# Shaping a nanobody interface for Gar1

The target is the H/ACA RNA-protein complex protein Gar1 from a Thermoplasmatota archaeon, possibly a single domain of it.

Target sequence: MKIEGKIETISDHEEIIARFLKLPQIGASVFDNKKKFIGEVGWIFGPVENPYVEIKLNIDSKKRLTMMREKIYVEEI

Starting nanobody (VHH) sequence: EVQLVESGGGLVQAGESLRLSCAASGSIASADFAGWYRQPPGKQREGVAAIDKDGTLNYAESVKGRFAISKANAKNTVYLQMNSLRPEDTAVYYCKVLVGGRLYWGQGTQVTVSS

Co-folded model of the target and the binder:
Amino acid sequence: MKIEGKIETISDHEEIIARFLKLPQIGASVFDNKKKFIGEVGWIFGPVENPYVEIKLNIDSKKRLTMMREKIYVEEI
Amino acid sequence: EVQLVESGGGLVQAGESLRLSCAASGSIASADFAGWYRQPPGKQREGVAAIDKDGTLNYAESVKGRFAISKANAKNTVYLQMNSLRPEDTAVYYCKVLVGGRLYWGQGTQVTVSS
């Protein structure tokens, strides 16, 4: 089962902000729509039902700076 | 386009208070959120406090009960009241806002807390 999120911005500081449909775990692995690892869940804030989530991108994902408005996924535990 | 300028940092003793200000060059009344982040020496940047457009407040566990975020829309300013400061609060503090689908942040202000 996966938790779906949507990228709201892309930052050159190796972090981006996404909104998720439900609360993911801090530190959980984040994947794009092709199941490729792109980074980890960082700080979570805002409403529990629709949180803002910072994504700490890995170096390879930083090179793919056209990810804005893409869907991303976190595995449910 | 919005420009953010942080101020209010400095050198203080443990137990003292500081108030940080983040002045925005444009309206932040419709911001999806405004927040404070910090980067301690030699560590990754971390979230400290956030306020969203519905007034939902969030704090890092390490600052709950000591820090308070607020936003003055009429002044286009975001504040961070920092009480009972500890040496581990030493960091460069950054203000960030999400407005109109764009993320803005400033250059940061240094806060140093000596023991």

The site lies mainly on Gar1's strands. It offers a hydrophobic patch of Ile17, Trp43, Phe45 and Tyr52, the acidic residues Glu8, Glu15 and Glu54, a stretch from Thr9 to Ser11, and a loop carrying Gly46 and Pro47. In the starting design, the nanobody's CDR1 and CDR2 cover the patch, CDR3 reaches Thr9, and framework Tyr37 hydrogen-bonds to Glu54. Residues are numbered sequentially along each chain, not by an antibody scheme.

All structures and binding outcomes here come from a structure prediction model, not from measurement. Each variant is built on, and compared with, the best design so far, called the current lead.

## CDR1 and CDR2 over the aromatic residues

The N58Q change in CDR2 is expected to reduce affinity. The binder's Asn58 rests against Gar1's Phe45 and hydrogen-bonds to the backbone of Gly46, whereas the glutamine variant cannot be placed reliably on the target. Glutamine carries the same amide one carbon farther out, which may overshoot a backbone partner with little freedom to move.

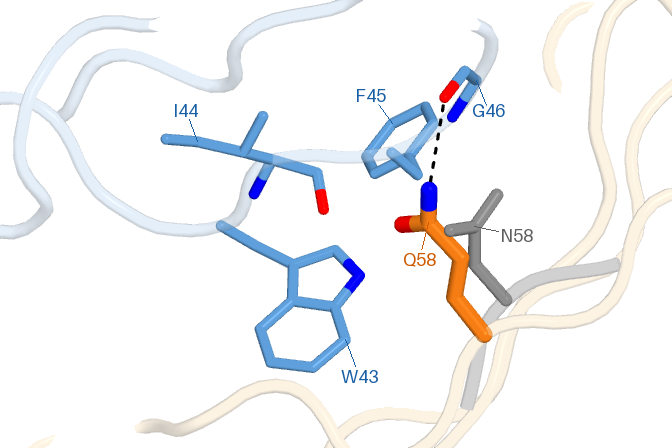
N58Q beside Gar1's Trp43, Ile44, Phe45 and Gly46, with the old side chain gray, the new one orange and target residues blue. These views use one predicted model apiece and draw its polar contacts as dashes; the text follows the consensus of the predictions, so the two can differ.

With D32Y, in CDR1, predicted affinity is lower. Asp32 lies against the target's Tyr52. A second tyrosine could in principle stack there, but the model finds no convincing arrangement of the complex, suggesting that the space suits a smaller side chain.

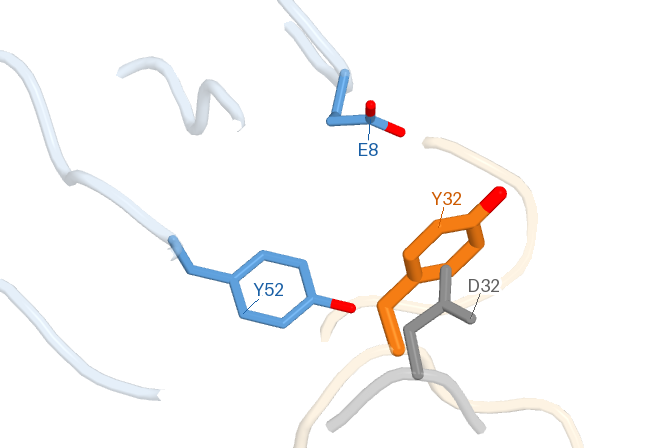
D32Y with Gar1's Glu8 and Tyr52.

The CDR2 change A50M is predicted to be tolerated. Methionine touches Gar1's Trp43 and Phe45 just as alanine does, while framework Trp105 loses its packing against the target's His13. The flexible chain seems to fit beside the rings without adding anything useful, and the current lead keeps Ala50.

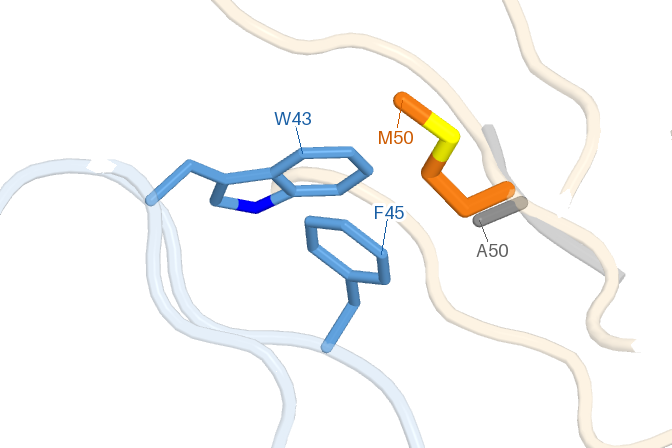
A50M with Gar1's Trp43 and Phe45.

Predicted binding is reduced by F33W in CDR1. Phe33 sits among the target's Ile17, Phe45 and Tyr52, a nonpolar setting well suited to a phenyl ring. With tryptophan the binding mode becomes uncertain, perhaps because the wider indole fits less comfortably. The starting design remains the current lead.

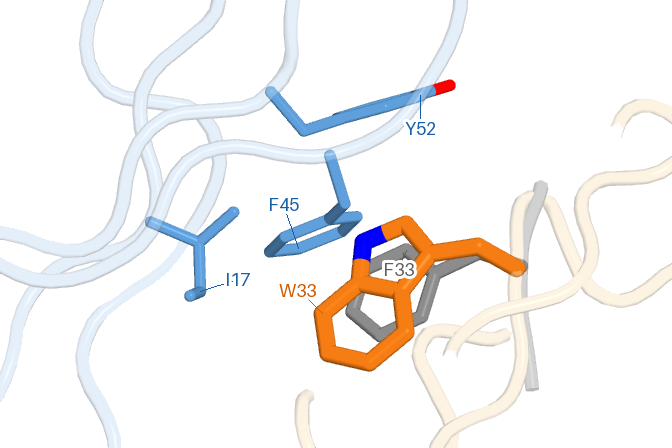
F33W with Gar1's Ile17, Phe45 and Tyr52.

## CDR3 along Thr9 to Ser11

G100R, in CDR3, is expected to enhance affinity, and this variant becomes the current lead. Neither glycine nor arginine makes a lasting contact with Gar1, so the contacts do not explain the gain. Replacing glycine could restrict the loop, or the positive charge could complement the acidic site from a distance, but both ideas are conjecture.

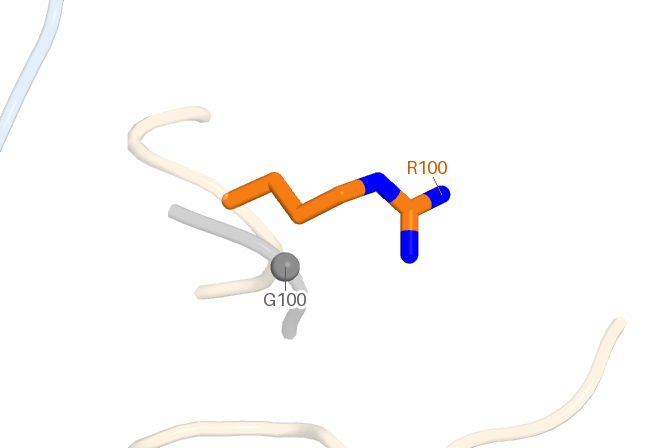
G100R, with no target residue near enough to be drawn.

At the next position, G101A leaves predicted binding unchanged. The binder's Gly101 forms a backbone-to-backbone hydrogen bond with Gar1's Ile10. Alanine preserves it and brings a methyl group against Ile10 and Met68. Extra contact does not automatically bring a predicted benefit, and Gly101 stays.

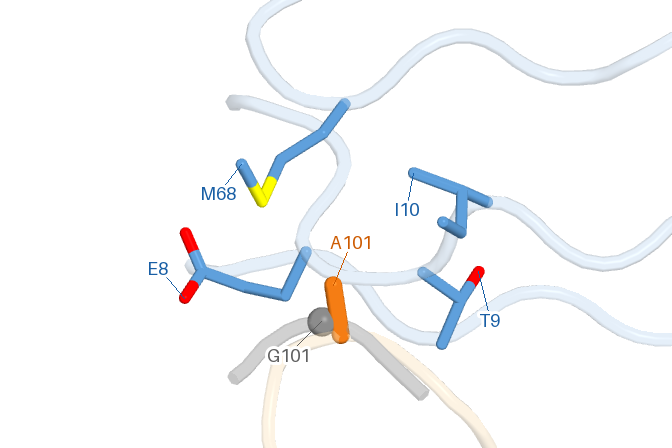
G101A with Gar1's Glu8, Thr9, Ile10 and Met68.

Predicted affinity is higher with L103V, also in CDR3, and the change is carried forward. Leucine leans on the target's Thr9 and Ile17, while the shorter valine meets Ser11 instead. Other contacts shift too. The binder's Lys96 gains a salt bridge to Glu54, Gly101 trades its backbone hydrogen bond with Ile10 for one with Thr9, and framework Arg45 loses its salt bridge to Glu15. The benefit may therefore come from CDR3 settling differently on Gar1, more than from valine's own contact.

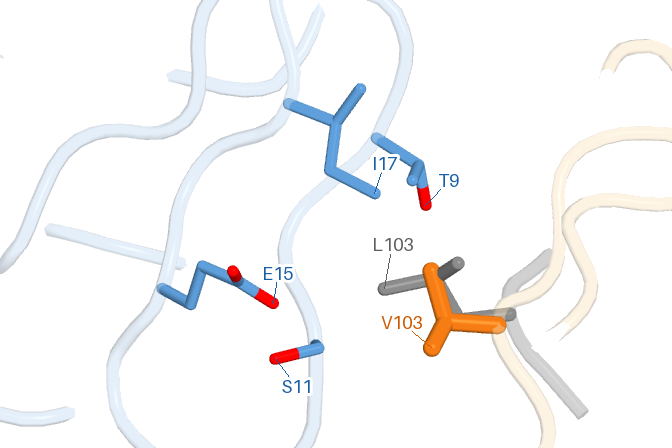
L103V with Gar1's Thr9, Ser11, Glu15 and Ile17.

## Side chains and backbone across the three loops

Back in CDR1, D32S is predicted to be tolerated. In the current lead, Asp32 touches Gar1's Tyr52 and shares a backbone hydrogen bond with it, but also sits near the like charge of Glu8. Serine keeps the packing and removes the charge, while the hydrogen bond disappears. These effects may cancel. Asp32 is retained, although its acid group appears dispensable.

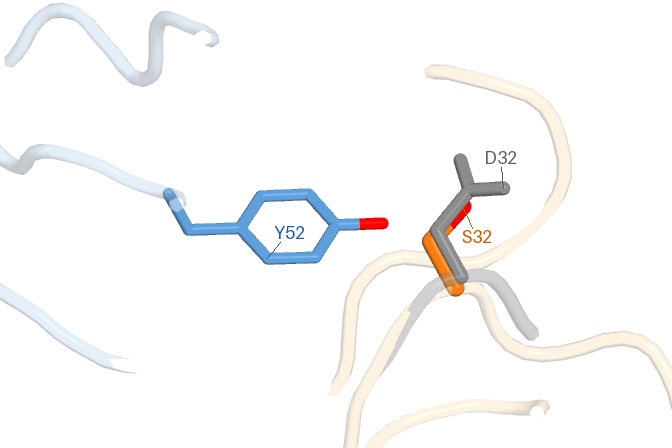
D32S with Gar1's Tyr52.

The CDR3 change V103P is predicted to be severely damaging. Valine's contact with the target's Ser11 gives way to a complex that cannot be modelled with confidence. Proline is close to valine in size, but it restricts the backbone and has no amide hydrogen, so it probably disturbs the shape of the loop.

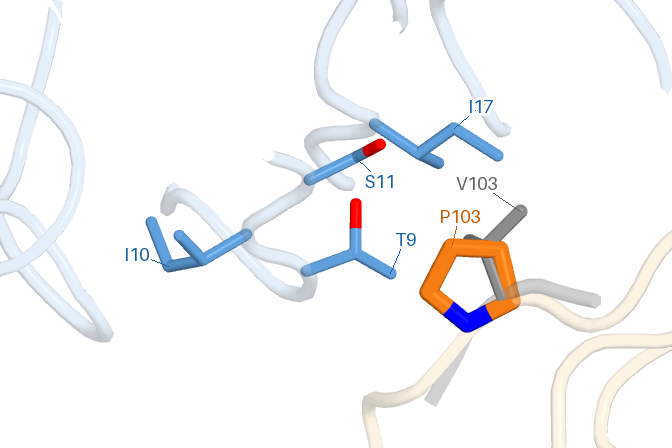
V103P with Gar1's Thr9, Ile10, Ser11 and Ile17.

Predicted affinity is also far lower with A50P in CDR2. Alanine lies against Gar1's Trp43 and Phe45, and the proline variant has no dependable placement. Since methionine is accepted here, volume alone is an unlikely cause. This position normally belongs to a nanobody β-strand, whose hydrogen bonding proline would interrupt.

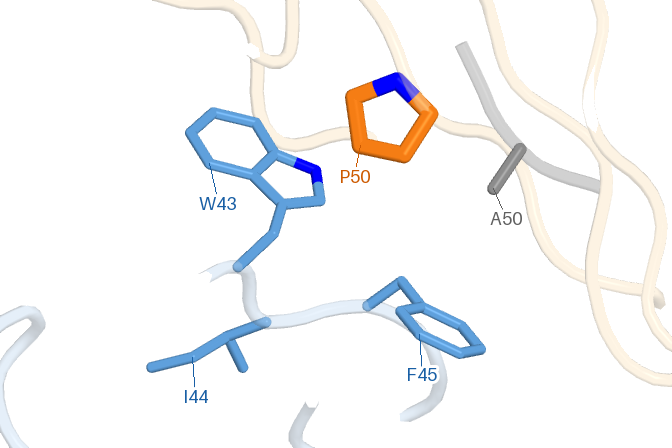
A50P with Gar1's Trp43, Ile44 and Phe45.

N58T, in CDR2, is predicted to be advantageous and joins the current lead. Threonine keeps both of asparagine's interactions, the packing against Gar1's Phe45 and the hydrogen bond to the Gly46 backbone. Nearby, the binder's Thr56 now also reaches Pro47. Taken with the glutamine variant, this suggests that a short polar side chain lets CDR2 sit closely against the target's loop.

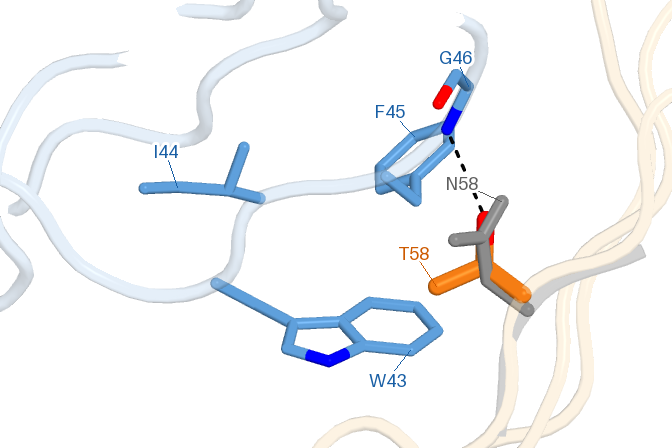
N58T with Gar1's Trp43, Ile44, Phe45 and Gly46.

Predicted binding is essentially unchanged by L98Y in CDR3. Leucine touches the target's Thr9. Tyrosine does the same and extends to Glu8, making both packing contact and a hydrogen bond, but the binder's Asp32 no longer rests on Tyr52. The gain may be offset by that loss, or a bond competing with water may simply be worth little. Leu98 stays.

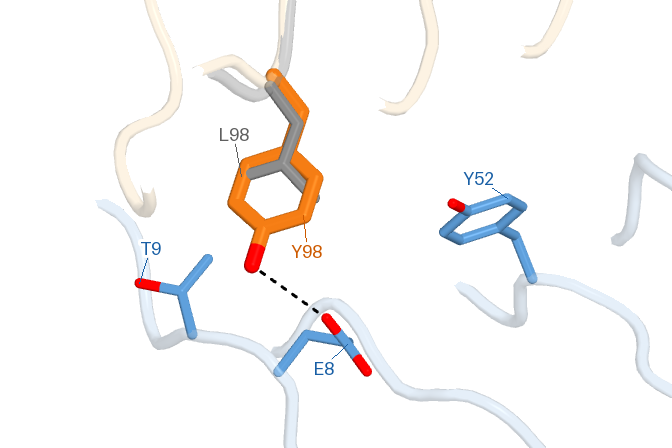
L98Y with Gar1's Glu8, Thr9 and Tyr52.

## The hydrophobic patch and its acidic neighbors

F33W, now made on a lead carrying Arg100, Val103 and Thr58, is expected to reduce affinity. This time the complex can be modelled, and tryptophan meets the same Gar1 residues as phenylalanine: Ile17, Phe45 and Tyr52. However, the binder's Asp32 loses its hydrogen bond and packing with Tyr52, and Val103 leaves Ser11. The larger ring seems to fit only by displacing other parts of the interface, consistent with the earlier result.

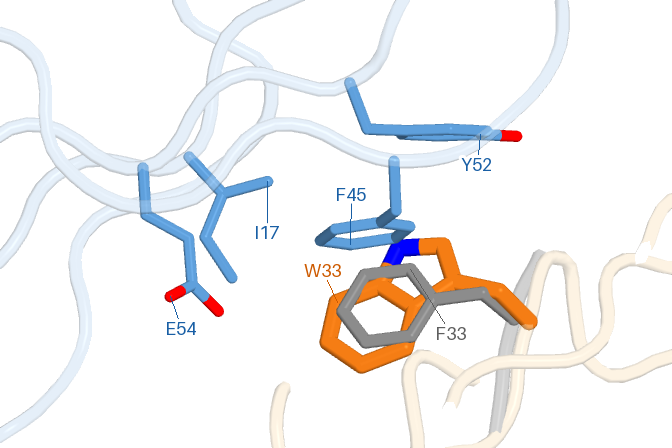
F33W with Gar1's Ile17, Phe45, Tyr52 and Glu54.

With K96R, at the base of CDR3, predicted affinity is lower. Lys96 forms salt bridges with Gar1's Glu15 and Glu54, and arginine keeps them while also touching Ile17. Framework Arg45 and Trp105 pick up contacts with Glu15. Yet Leu98 loses Thr9, Val103 loses Ser11, and Gly101 switches its backbone hydrogen bond from Thr9 back to Ile10. This partly reverses the rearrangement seen with L103V, so the bulkier guanidinium group may push CDR3 out of its preferred position despite having the same charge.

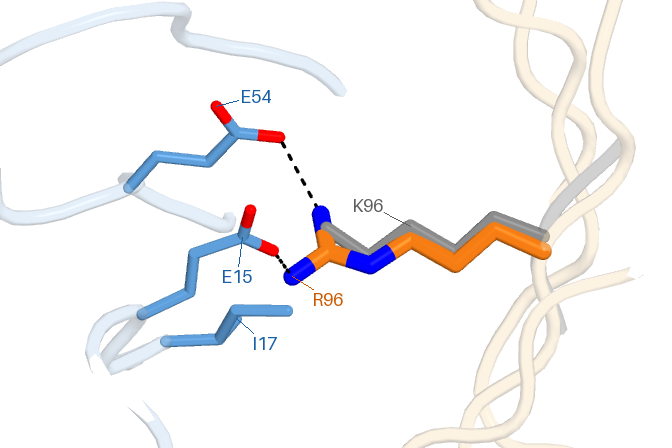
K96R with Gar1's Glu15, Ile17 and Glu54.

The CDR2 change A50L is expected to reduce affinity sharply. Leucine contacts the target's Trp43 and Phe45 as alanine does, and the only loss is the backbone hydrogen bond between the binder's Asp32 and Gar1's Tyr52. That hardly accounts for so large an effect. One possibility is that branched leucine crowds the rings where unbranched methionine can bend away, although methionine was tested on an earlier lead.

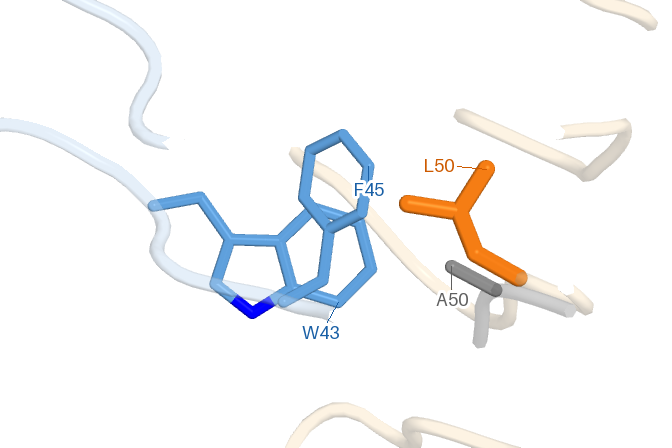
A50L with Gar1's Trp43 and Phe45.

## Contacts with the target's loops

T56R, in CDR2, is predicted to be damaging. Threonine nestles against Gar1's Gly46 and Pro47. Arginine keeps only the Pro47 contact and forms no salt bridge, although elsewhere the binder's Val103 reaches Ile17. A compact side chain probably follows this loop more closely than a long, flexible one. The current lead keeps Thr56.

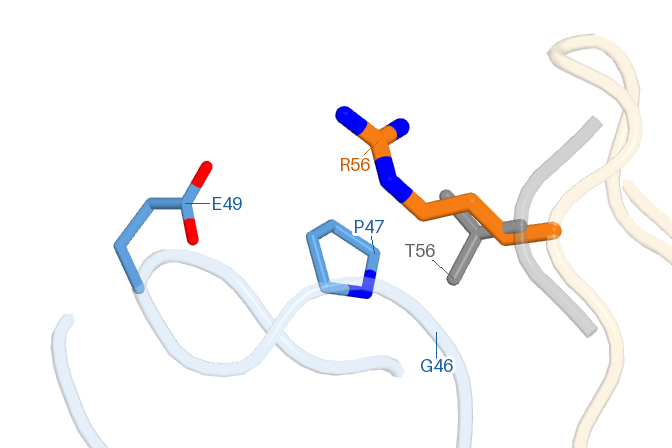
T56R with Gar1's Gly46, Pro47 and Glu49.

Predicted binding is reduced when V103L restores the original CDR3 residue. Leucine returns to the target's Thr9 and Ile17 and gives up valine's contact with Ser11, while the binder's Asp32 loses its packing against Tyr52. The preference for valine thus holds with Thr58 present as well, and Val103 stays.

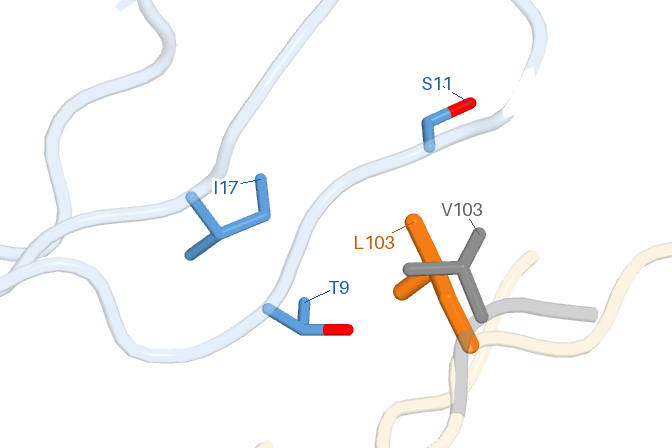
V103L with Gar1's Thr9, Ser11 and Ile17.

## What Gar1 asks of a binder

The best design overall combines G100R, L103V and N58T. Its predicted binding is greatly improved over the starting design, though the modelled interface is only moderately confident.

Final sequence: EVQLVESGGGLVQAGESLRLSCAASGSIASADFAGWYRQPPGKQREGVAAIDKDGTLTYAESVKGRFAISKANAKNTVYLQMNSLRPEDTAVYYCKVLVRGRVYWGQGTQVTVSS

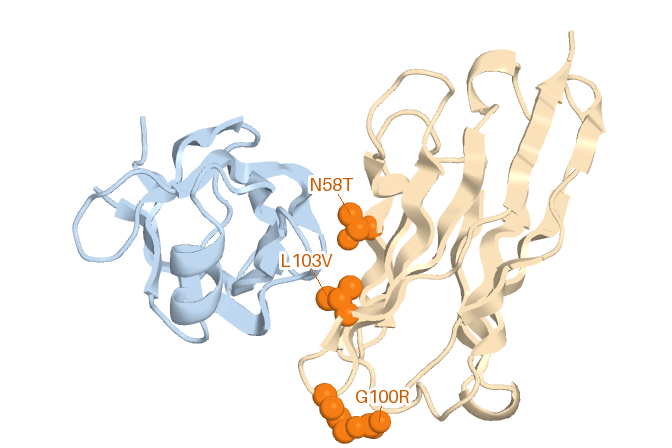
The whole final complex, with Gar1 pale blue, the nanobody pale orange and the side chains that differ from the start as orange spheres.

Over Gar1's hydrophobic patch, the predictions favor modest side chains: Phe33 among Ile17, Phe45 and Tyr52, and Ala50 against Trp43 and Phe45, where methionine is also tolerated. Position 32 accepts a small polar residue, either aspartate or serine. At the Gly46 and Pro47 loop, the preference is for short polar residues, with Thr56 lying against the loop and Thr58 hydrogen-bonding to its backbone.

For the target's acidic residues, the predictions favor Lys96 bridging Glu15 and Glu54. Framework Tyr37 also contacts Trp43 and Glu54, though it was never varied. The rest of CDR3 does best with Val103 against Ser11, in an arrangement that brings Leu98 and the Gly101 backbone to Thr9. Arg100 is favored without any steady contact to explain it.

The predictions argue most strongly against proline at binder positions 50 and 103 and leucine at 50. They also disfavor the larger Tyr32, Trp33, Arg56, Gln58, Arg96 and Leu103. No enlargement of a side chain already touching Gar1 improves predicted binding in this series, so the models favor compact residues that let all three loops sit on the target together.